Client: Which surface of the target does this nanobody cover?

Consultant: The target is the 14 kDa subunit of Daphnia replication protein A, and the nanobody lies against a helix near its C-terminus and the loop leading into it. The structures and binding effects here are model predictions, so experiments might disagree.

Client: These are the sequences.

Target: MQYPVKSSIRVIGTMLLAREYDNKDVCIMGYPQEVASNGRQFLLKTTDQKNIQVVLSQPIGEHLDGMVQVRGKFDGQRIQAESYNLLLPELTGDFDDNTYNEAVKFLSK

Starting nanobody: DVQLVESGGGLVQPGGSLRLSCAASESIEVIKNIAWYRQGPGEQRELVAVILSGGLQLYADSVKGRFTISRDNAKNMVYLLMSNLRPEDTAVYYCNRISSGPWGQGTQVTVSS

A model of the two together, with the target as the first chain:
Amino acid sequence: MQYPVKSSIRVIGTMLLAREYDNKDVCIMGYPQEVASNGRQFLLKTTDQKNIQVVLSQPIGEHLDGMVQVRGKFDGQRIQAESYNLLLPELTGDFDDNTYNEAVKFLSK
Amino acid sequence: DVQLVESGGGLVQPGGSLRLSCAASESIEVIKNIAWYRQGPGEQRELVAVILSGGLQLYADSVKGRFTISRDNAKNMVYLLMSNLRPEDTAVYYCNRISSGPWGQGTQVTVSS
Repeated sequence: MQYPVKSSIRVIGTMLLAREYDNKDVCIMGYPQEVASNGRQFLLKTTDQKNIQVVLSQPIGEHLDGMVQVRGKFDGQRIQAESYNLLLPELTGDFDDNTYNEAVKFLSK
Repeated sequence: DVQLVESGGGLVQPGGSLRLSCAASESIEVIKNIAWYRQGPGEQRELVAVILSGGLQLYADSVKGRFTISRDNAKNMVYLLMSNLRPEDTAVYYCNRISSGPWGQGTQVTVSS
């Protein structure tokens, strides 16, 4: 059974830093870094190599190794995350960050 | 050079379905991405859907839930299955690689009652 998915705008780091998506629900991909000791924050290195802080309502219950997709509200400084997904190595083995970034920019027009 | 040829367009009523095909001259396993674009009358060409080499599928918001991009490596084909078509989906549809060179002829899709 499938209901309409909550709308979120797929973005890359430069789009957030341009302040065009403040207070919008966004979806962004990247590589987690600097996970806080309480598991409620981490720094996301985006596919276009920007650093965006992610804040979680619940502690991370797993080791974040590899690429993740984060959905949440961008408050102008940080993403208040509603969810995240770890991506399987089969999906990320040949992942081309530059091609992905171009696709997202085209889709945001 | 990889040649990409579009086909499968036509006239369809609103609410109808249509499957577009993109035939590649070389193995699509070597081609890391293939995308569908469309251009309506007097409009700029816009990206509609893309399938990346890892299988990640991305869609424009205007078509999410209605269009499905897929690939068949054995046949060197990429498809765009369009469902629940609307008049605003009327356009010439093109397949190409992201940030790639020349465009093909495209295939016309017309959604009209």

Consultant: Numbering is sequential along each chain, not an antibody scheme. I give binder residues by position, and names such as Y100 belong to the target.

Client: Take L to I at position 52 in CDR2, with I to T at position 98 and S to L at position 99 in CDR3.

Consultant: Position 52 rests on the target's F95 and Y100, 98 rests on T99 and E102, and 99 grazes E102 and F106. The mutant is predicted to bind worse than the start. Isoleucine keeps both partners and leucine reaches E102, but threonine has no lasting contact. Giving up nonpolar surface at 98 may be the cost.

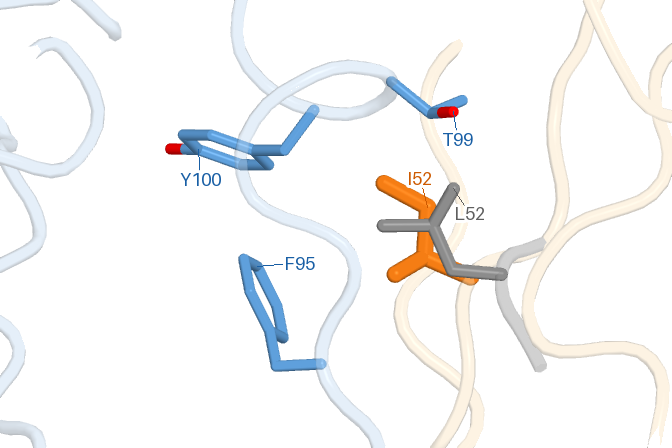
L to I at position 52 beside target F95, T99 and Y100, with the old side chain gray, the new one orange and target residues blue. Only one of the repeated predictions is pictured each time, with dashes for its possible hydrogen bonds; the text counts only contacts that most of the models share.

Client: What about L to F at position 52, S to T at position 53 and L to I at position 56?

Consultant: Both of these CDR2 leucines contact F95 and Y100, and the serine hydrogen-bonds to the D94 backbone. This is a predicted gain, and all three replacements enter the best design so far. Phenylalanine adds T99, isoleucine shifts to M29 and L87 on the target's strands, and threonine only brushes D94 and F95. A ring plausibly suits the two aromatic neighbors, though the credit cannot be divided.

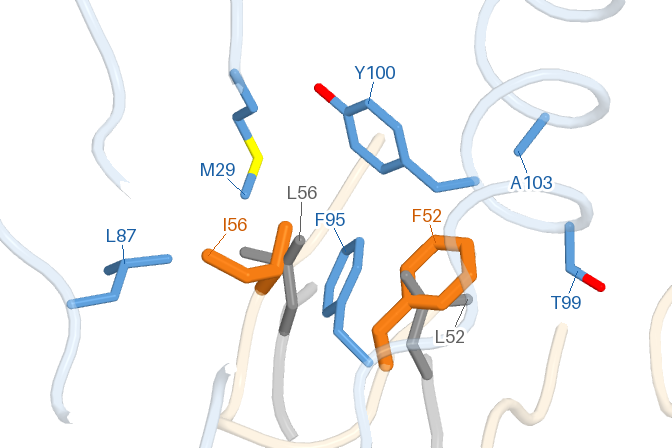
L to F at position 52 and L to I at position 56, with target M29, L87, F95 and Y100.

Client: And N to R at position 33 in CDR1, with T to L at position 53?

Consultant: Position 33 now just skims T99, as 53 does D94 and F95. The result is a large predicted loss, with no reliable binding arrangement. Both side chains grow, so crowding is possible.

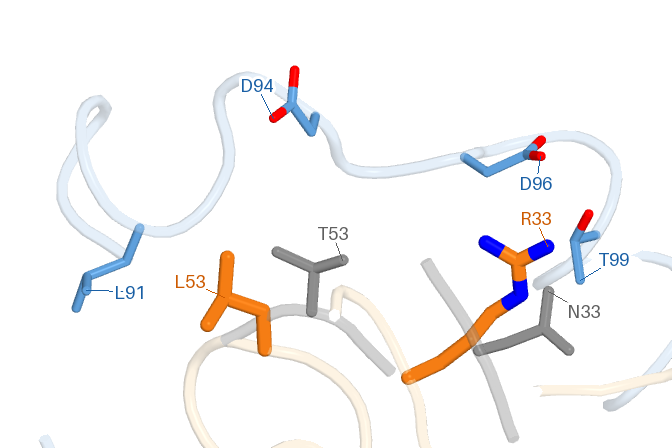
N to R at position 33 and T to L at position 53, near target D94, D96 and T99.

Client: Consider K to R at position 32, V to I at position 50 and L to I at position 58.

Consultant: The CDR1 lysine lies against D94 and D96. In CDR2, the valine grazes A103, and the leucine touches R10, Y100, A103 and L107. The mutant is inferior by the score. Arginine forms a salt bridge with D96 and position 50 stays marginal, while 58 loses A103. Isoleucine branches nearer the backbone and may fit that spot less well.

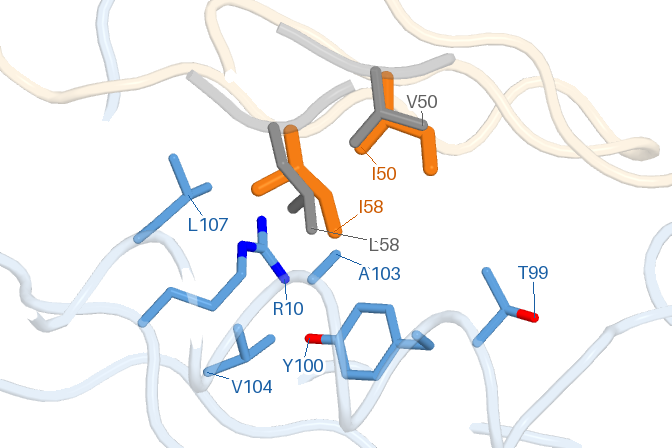
V to I at position 50 and L to I at position 58, with target R10, Y100, A103 and L107.

Client: How does F to L at position 52 fare with L to Y at position 58?

Consultant: The phenylalanine covers F95, T99 and Y100, and the leucine spans R10, Y100, A103 and L107. This is a much poorer predicted binder, and its placement is uncertain. Leucine at 52 still allows an interface in the starting design, so I suspect tyrosine's bulk contributes.

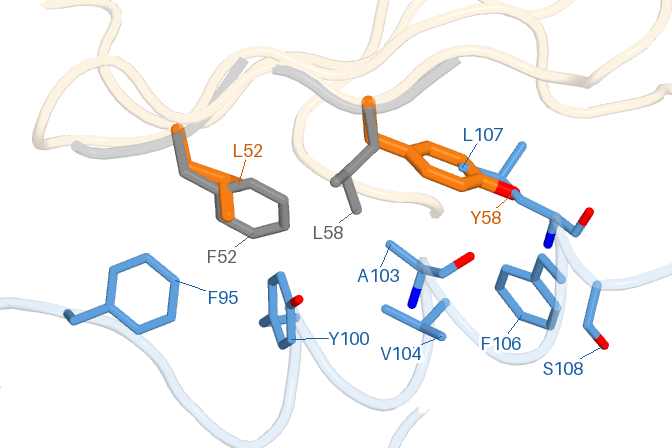
F to L at position 52 and L to Y at position 58, overlaid on the earlier pose near target F95, Y100 and L107.

Client: Suppose we take K to Y at position 32 and F to V at position 52.

Consultant: The lysine faces D94 and D96, and the ring sits on F95, T99 and Y100. The mutant is predicted to bind far worse, with no dependable docking. Losing a positive charge beside two aspartates could hurt, as could shrinking the nonpolar contact.

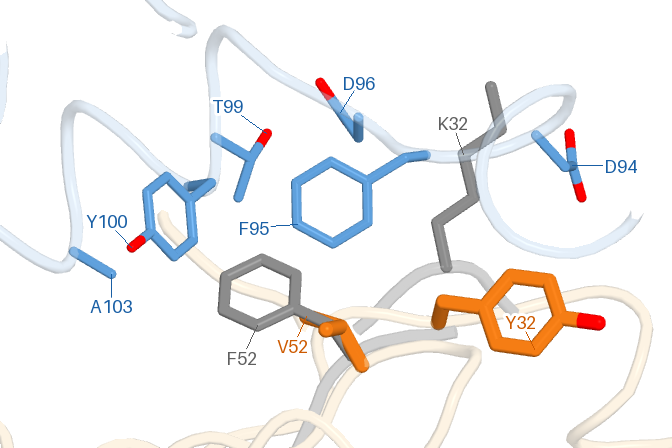
K to Y at position 32 and F to V at position 52, superposed on the earlier pose near target D94, F95 and D96.

Client: What if F to L at position 52 comes with L to W at position 58?

Consultant: These are again the two side chains that share Y100. The predicted loss is large, and no trustworthy complex emerges. Tryptophan may be too big to lie against the helix, although the ring at 52 is missing too.

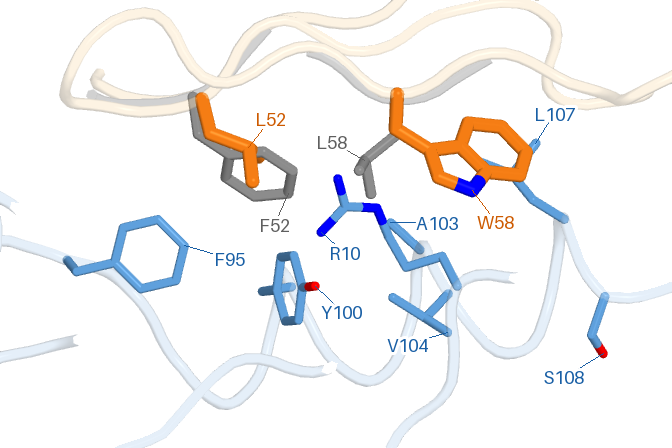
F to L at position 52 and L to W at position 58, set on the earlier pose by target Y100, A103 and L107.

Client: And F to H at position 52, with T to F at position 53?

Consultant: Position 52 leans on F95, T99 and Y100, while 53 hardly meets D94 and F95. The mutant is far inferior by the score and cannot be placed with confidence. Histidine keeps a ring but is more polar, and phenylalanine may crowd the target's loop.

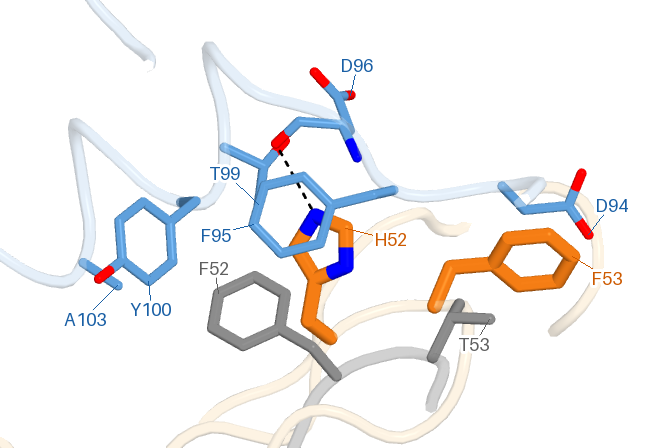
F to H at position 52 and T to F at position 53, near target D94, F95 and Y100.

Client: Consider I to G at position 56 and L to S at position 58.

Consultant: The isoleucine contacts M29 and L87, and the leucine R10, Y100, A103 and L107. This mutant is predicted to bind much worse, without a settled orientation. Stripping two hydrophobic side chains probably leaves too little to bury.

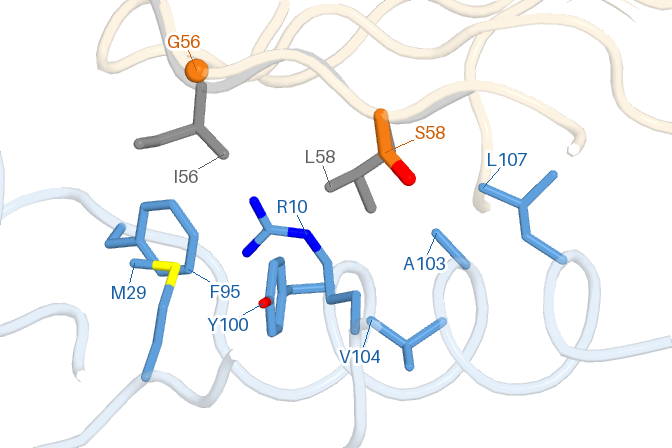
I to G at position 56 and L to S at position 58, overlaid on the earlier pose near target M29, Y100 and L107.

Client: What of V to G at position 50, F to A at position 52 and Y to A at position 59?

Consultant: Positions 50 and 59 graze A103 and L107 respectively, and 52 covers F95, T99 and Y100. It is a large predicted loss, with the complex left in doubt. The missing ring at 52 is a likely cause, but the other truncations could also loosen CDR2.

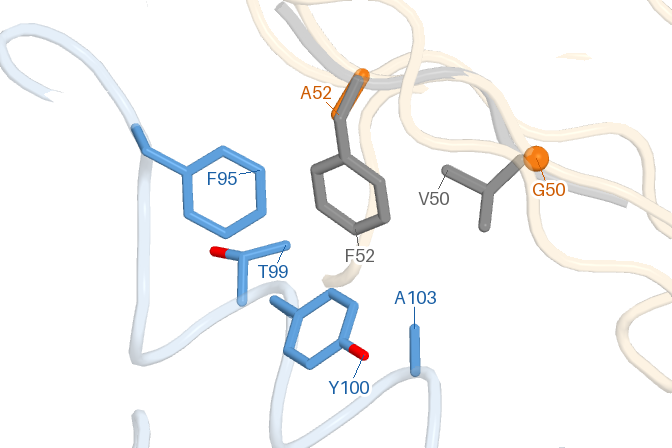
V to G at position 50 and F to A at position 52, placed on the earlier pose by target F95, Y100 and A103.

Client: How about T to N at position 53, I to P at position 56 and I to N at position 98?

Consultant: Position 53 skims D94 and F95, 56 meets M29 and L87, and 98 touches T99. The mutant is a poorer predicted binder. Position 53 now brushes L91, T92 and F95, and proline keeps M29 while trading L87 for R10 and F95. Asparagine at 98 holds no contact, echoing threonine, so polar residues seem ill suited there.

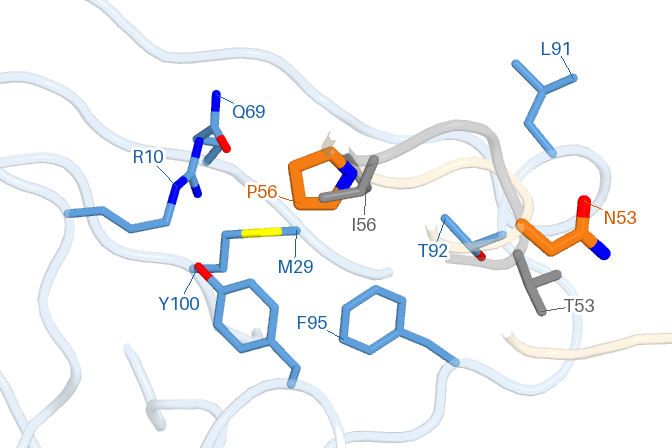
T to N at position 53 and I to P at position 56, with target R10, M29, T92 and F95.

Client: Take Q to A at position 57 and I to F at position 98.

Consultant: The CDR2 glutamine has no regular partner, and the isoleucine touches only T99. The mutant is predicted to bind better, so both replacements join the best design so far. Phenylalanine stretches along the helix over T99, E102, A103 and F106, while alanine just grazes R10. Position 53 also gains a hydrogen bond to the T92 backbone, and 58 adds V104, though framework position 47 loses A103. The ring's wider coverage is the likeliest reason, but it is not isolated.

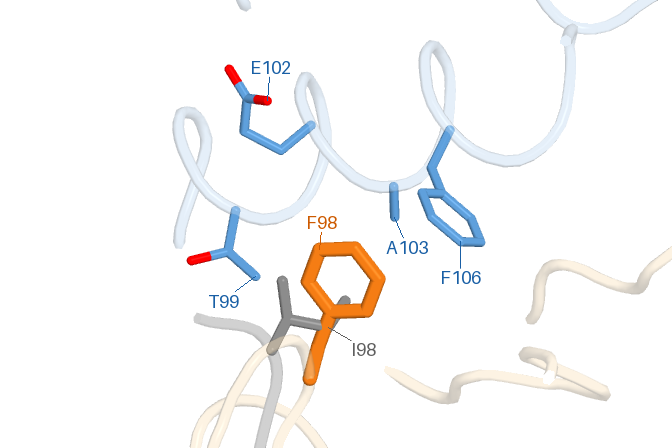
I to F at position 98, with target T99, E102, A103 and F106.

Client: From there, what about F to L at position 52 and L to M at position 58?

Consultant: Position 52 now covers F95, T99, Y100 and A103, and 58 covers R10, Y100, A103, V104 and L107. The mutant is far inferior by the score. Position 52 gives up T99 and A103, 58 gives up V104 and L107, and the T92 hydrogen bond disappears. Both replacements stay hydrophobic, which suggests that shape matters as well.

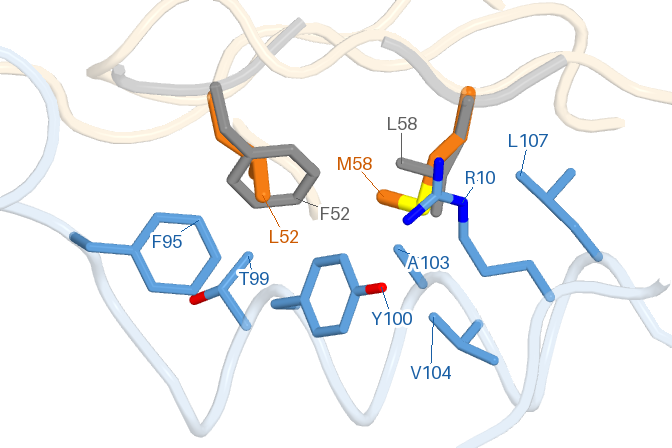
F to L at position 52 and L to M at position 58, with target T99, A103, V104 and L107.

Client: And K to A at position 32, Y to F at position 59 and F to V at position 98?

Consultant: The lysine touches D96 and forms a salt bridge with D94, the tyrosine grazes L107, and the phenylalanine spans T99, E102, A103 and F106. This is a far poorer predicted binder. Alanine merely skims D96, valine keeps only T99, and 59 still grazes L107. The lost charge pair and reduced helix coverage probably both count.

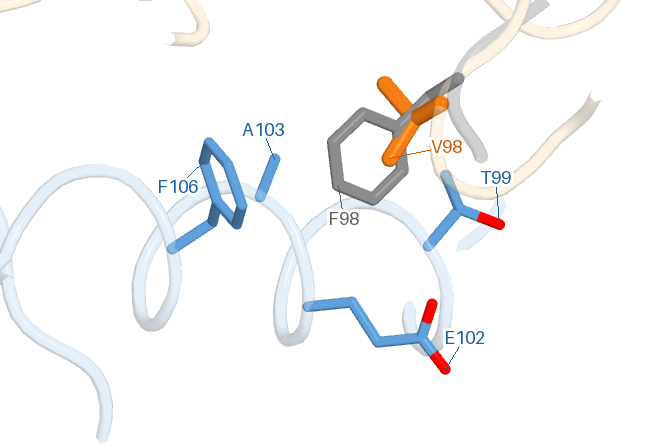
F to V at position 98, beside target T99, E102, A103 and F106.

Client: Suppose K to V at position 32 accompanies L to Y at position 58.

Consultant: The lysine pairs with D94 and touches D96, and the leucine lies among R10, Y100, A103, V104 and L107. The predicted loss is large, leaving no credible arrangement. Position 52 keeps its ring this time, so suspicion falls on the lost charge, the bulk at 58, or both.

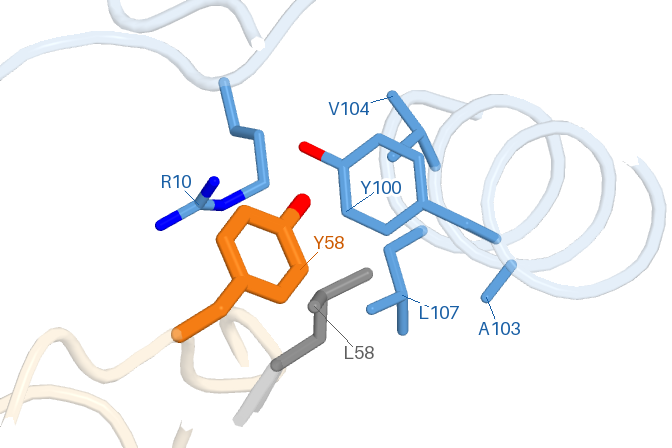
L to Y at position 58, near target R10, Y100, V104 and L107.

Client: What about F to L at position 52, I to P at position 56 and Y to V at position 59?

Consultant: Position 52 rests on F95, T99, Y100 and A103, 56 on M29, L87 and F95, and 59 lightly on L107. The mutant is predicted to bind much worse. Leucine retains only Y100, proline meets R10, M29 and Y100, and valine still brushes L107. Position 32 leaves both aspartates and the T92 hydrogen bond goes, suggesting that the binder shifts.

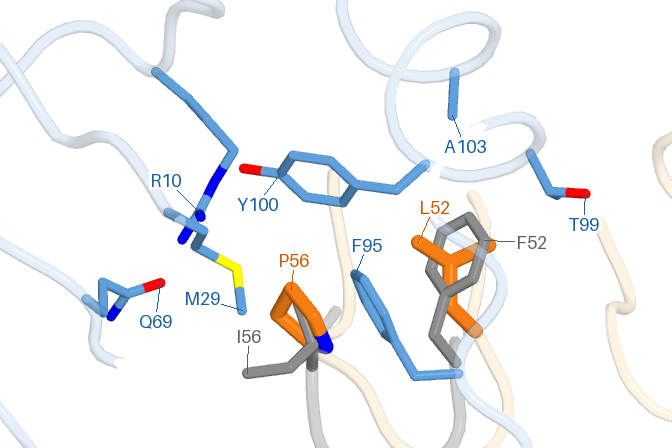
F to L at position 52 and I to P at position 56, with target R10, M29, F95 and Y100.

Client: Consider G to D at position 55 in CDR2 and G to T at position 101 in CDR3.

Consultant: Neither glycine stays in contact with the target. The mutant is superior by the score, and both replacements are kept. The new residues make no lasting contact either, so the interface does not explain this. Replacing glycines might stiffen the loops, but that is a guess.

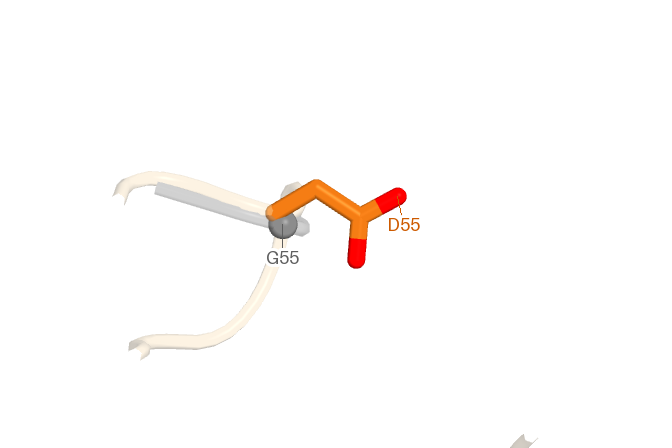
G to D at position 55, with no target residue near enough to draw.

Client: Which design is best overall?

Consultant: That one, which is predicted to bind far better than the start and has a confidently modelled interface. It carries F at 52, T at 53, D at 55, I at 56, A at 57, F at 98 and T at 101.

Final nanobody: DVQLVESGGGLVQPGGSLRLSCAASESIEVIKNIAWYRQGPGEQRELVAVIFTGDIALYADSVKGRFTISRDNAKNMVYLLMSNLRPEDTAVYYCNRFSSTPWGQGTQVTVSS

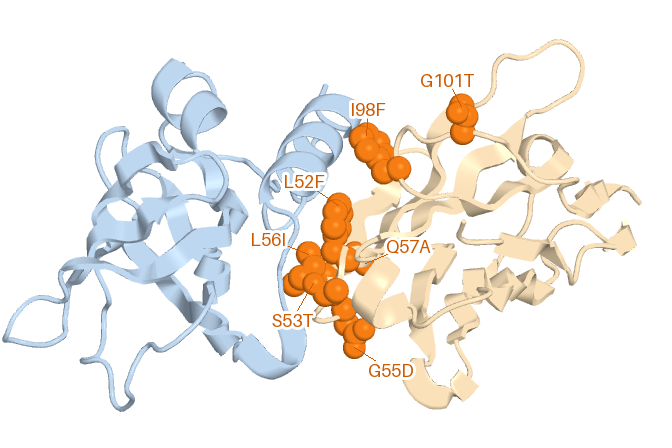
The final complex, with the target pale blue, the binder pale orange and side chains differing from the start as orange spheres.

Client: So what does this target want from a binder?

Consultant: The predictions favor a fitted hydrophobic surface: phenylalanine at 52 over F95 and Y100, another at 98 reaching from T99 to F106, leucine at 58 between R10 and the helix, and isoleucine at 56 against M29 and L87. The framework leucine at 47 adds F106 and L107. At the edge, they favor lysine at 32 beside D94 and D96, with threonine at 53 and glycine at 54 hydrogen-bonding to the backbone of T92 and L91 respectively.

They disfavor smaller or more polar residues in place of either phenylalanine, large rings at 58, bulk at 53 and losing the charge at 32. Every mutant combines replacements, so these preferences are inferred from patterns.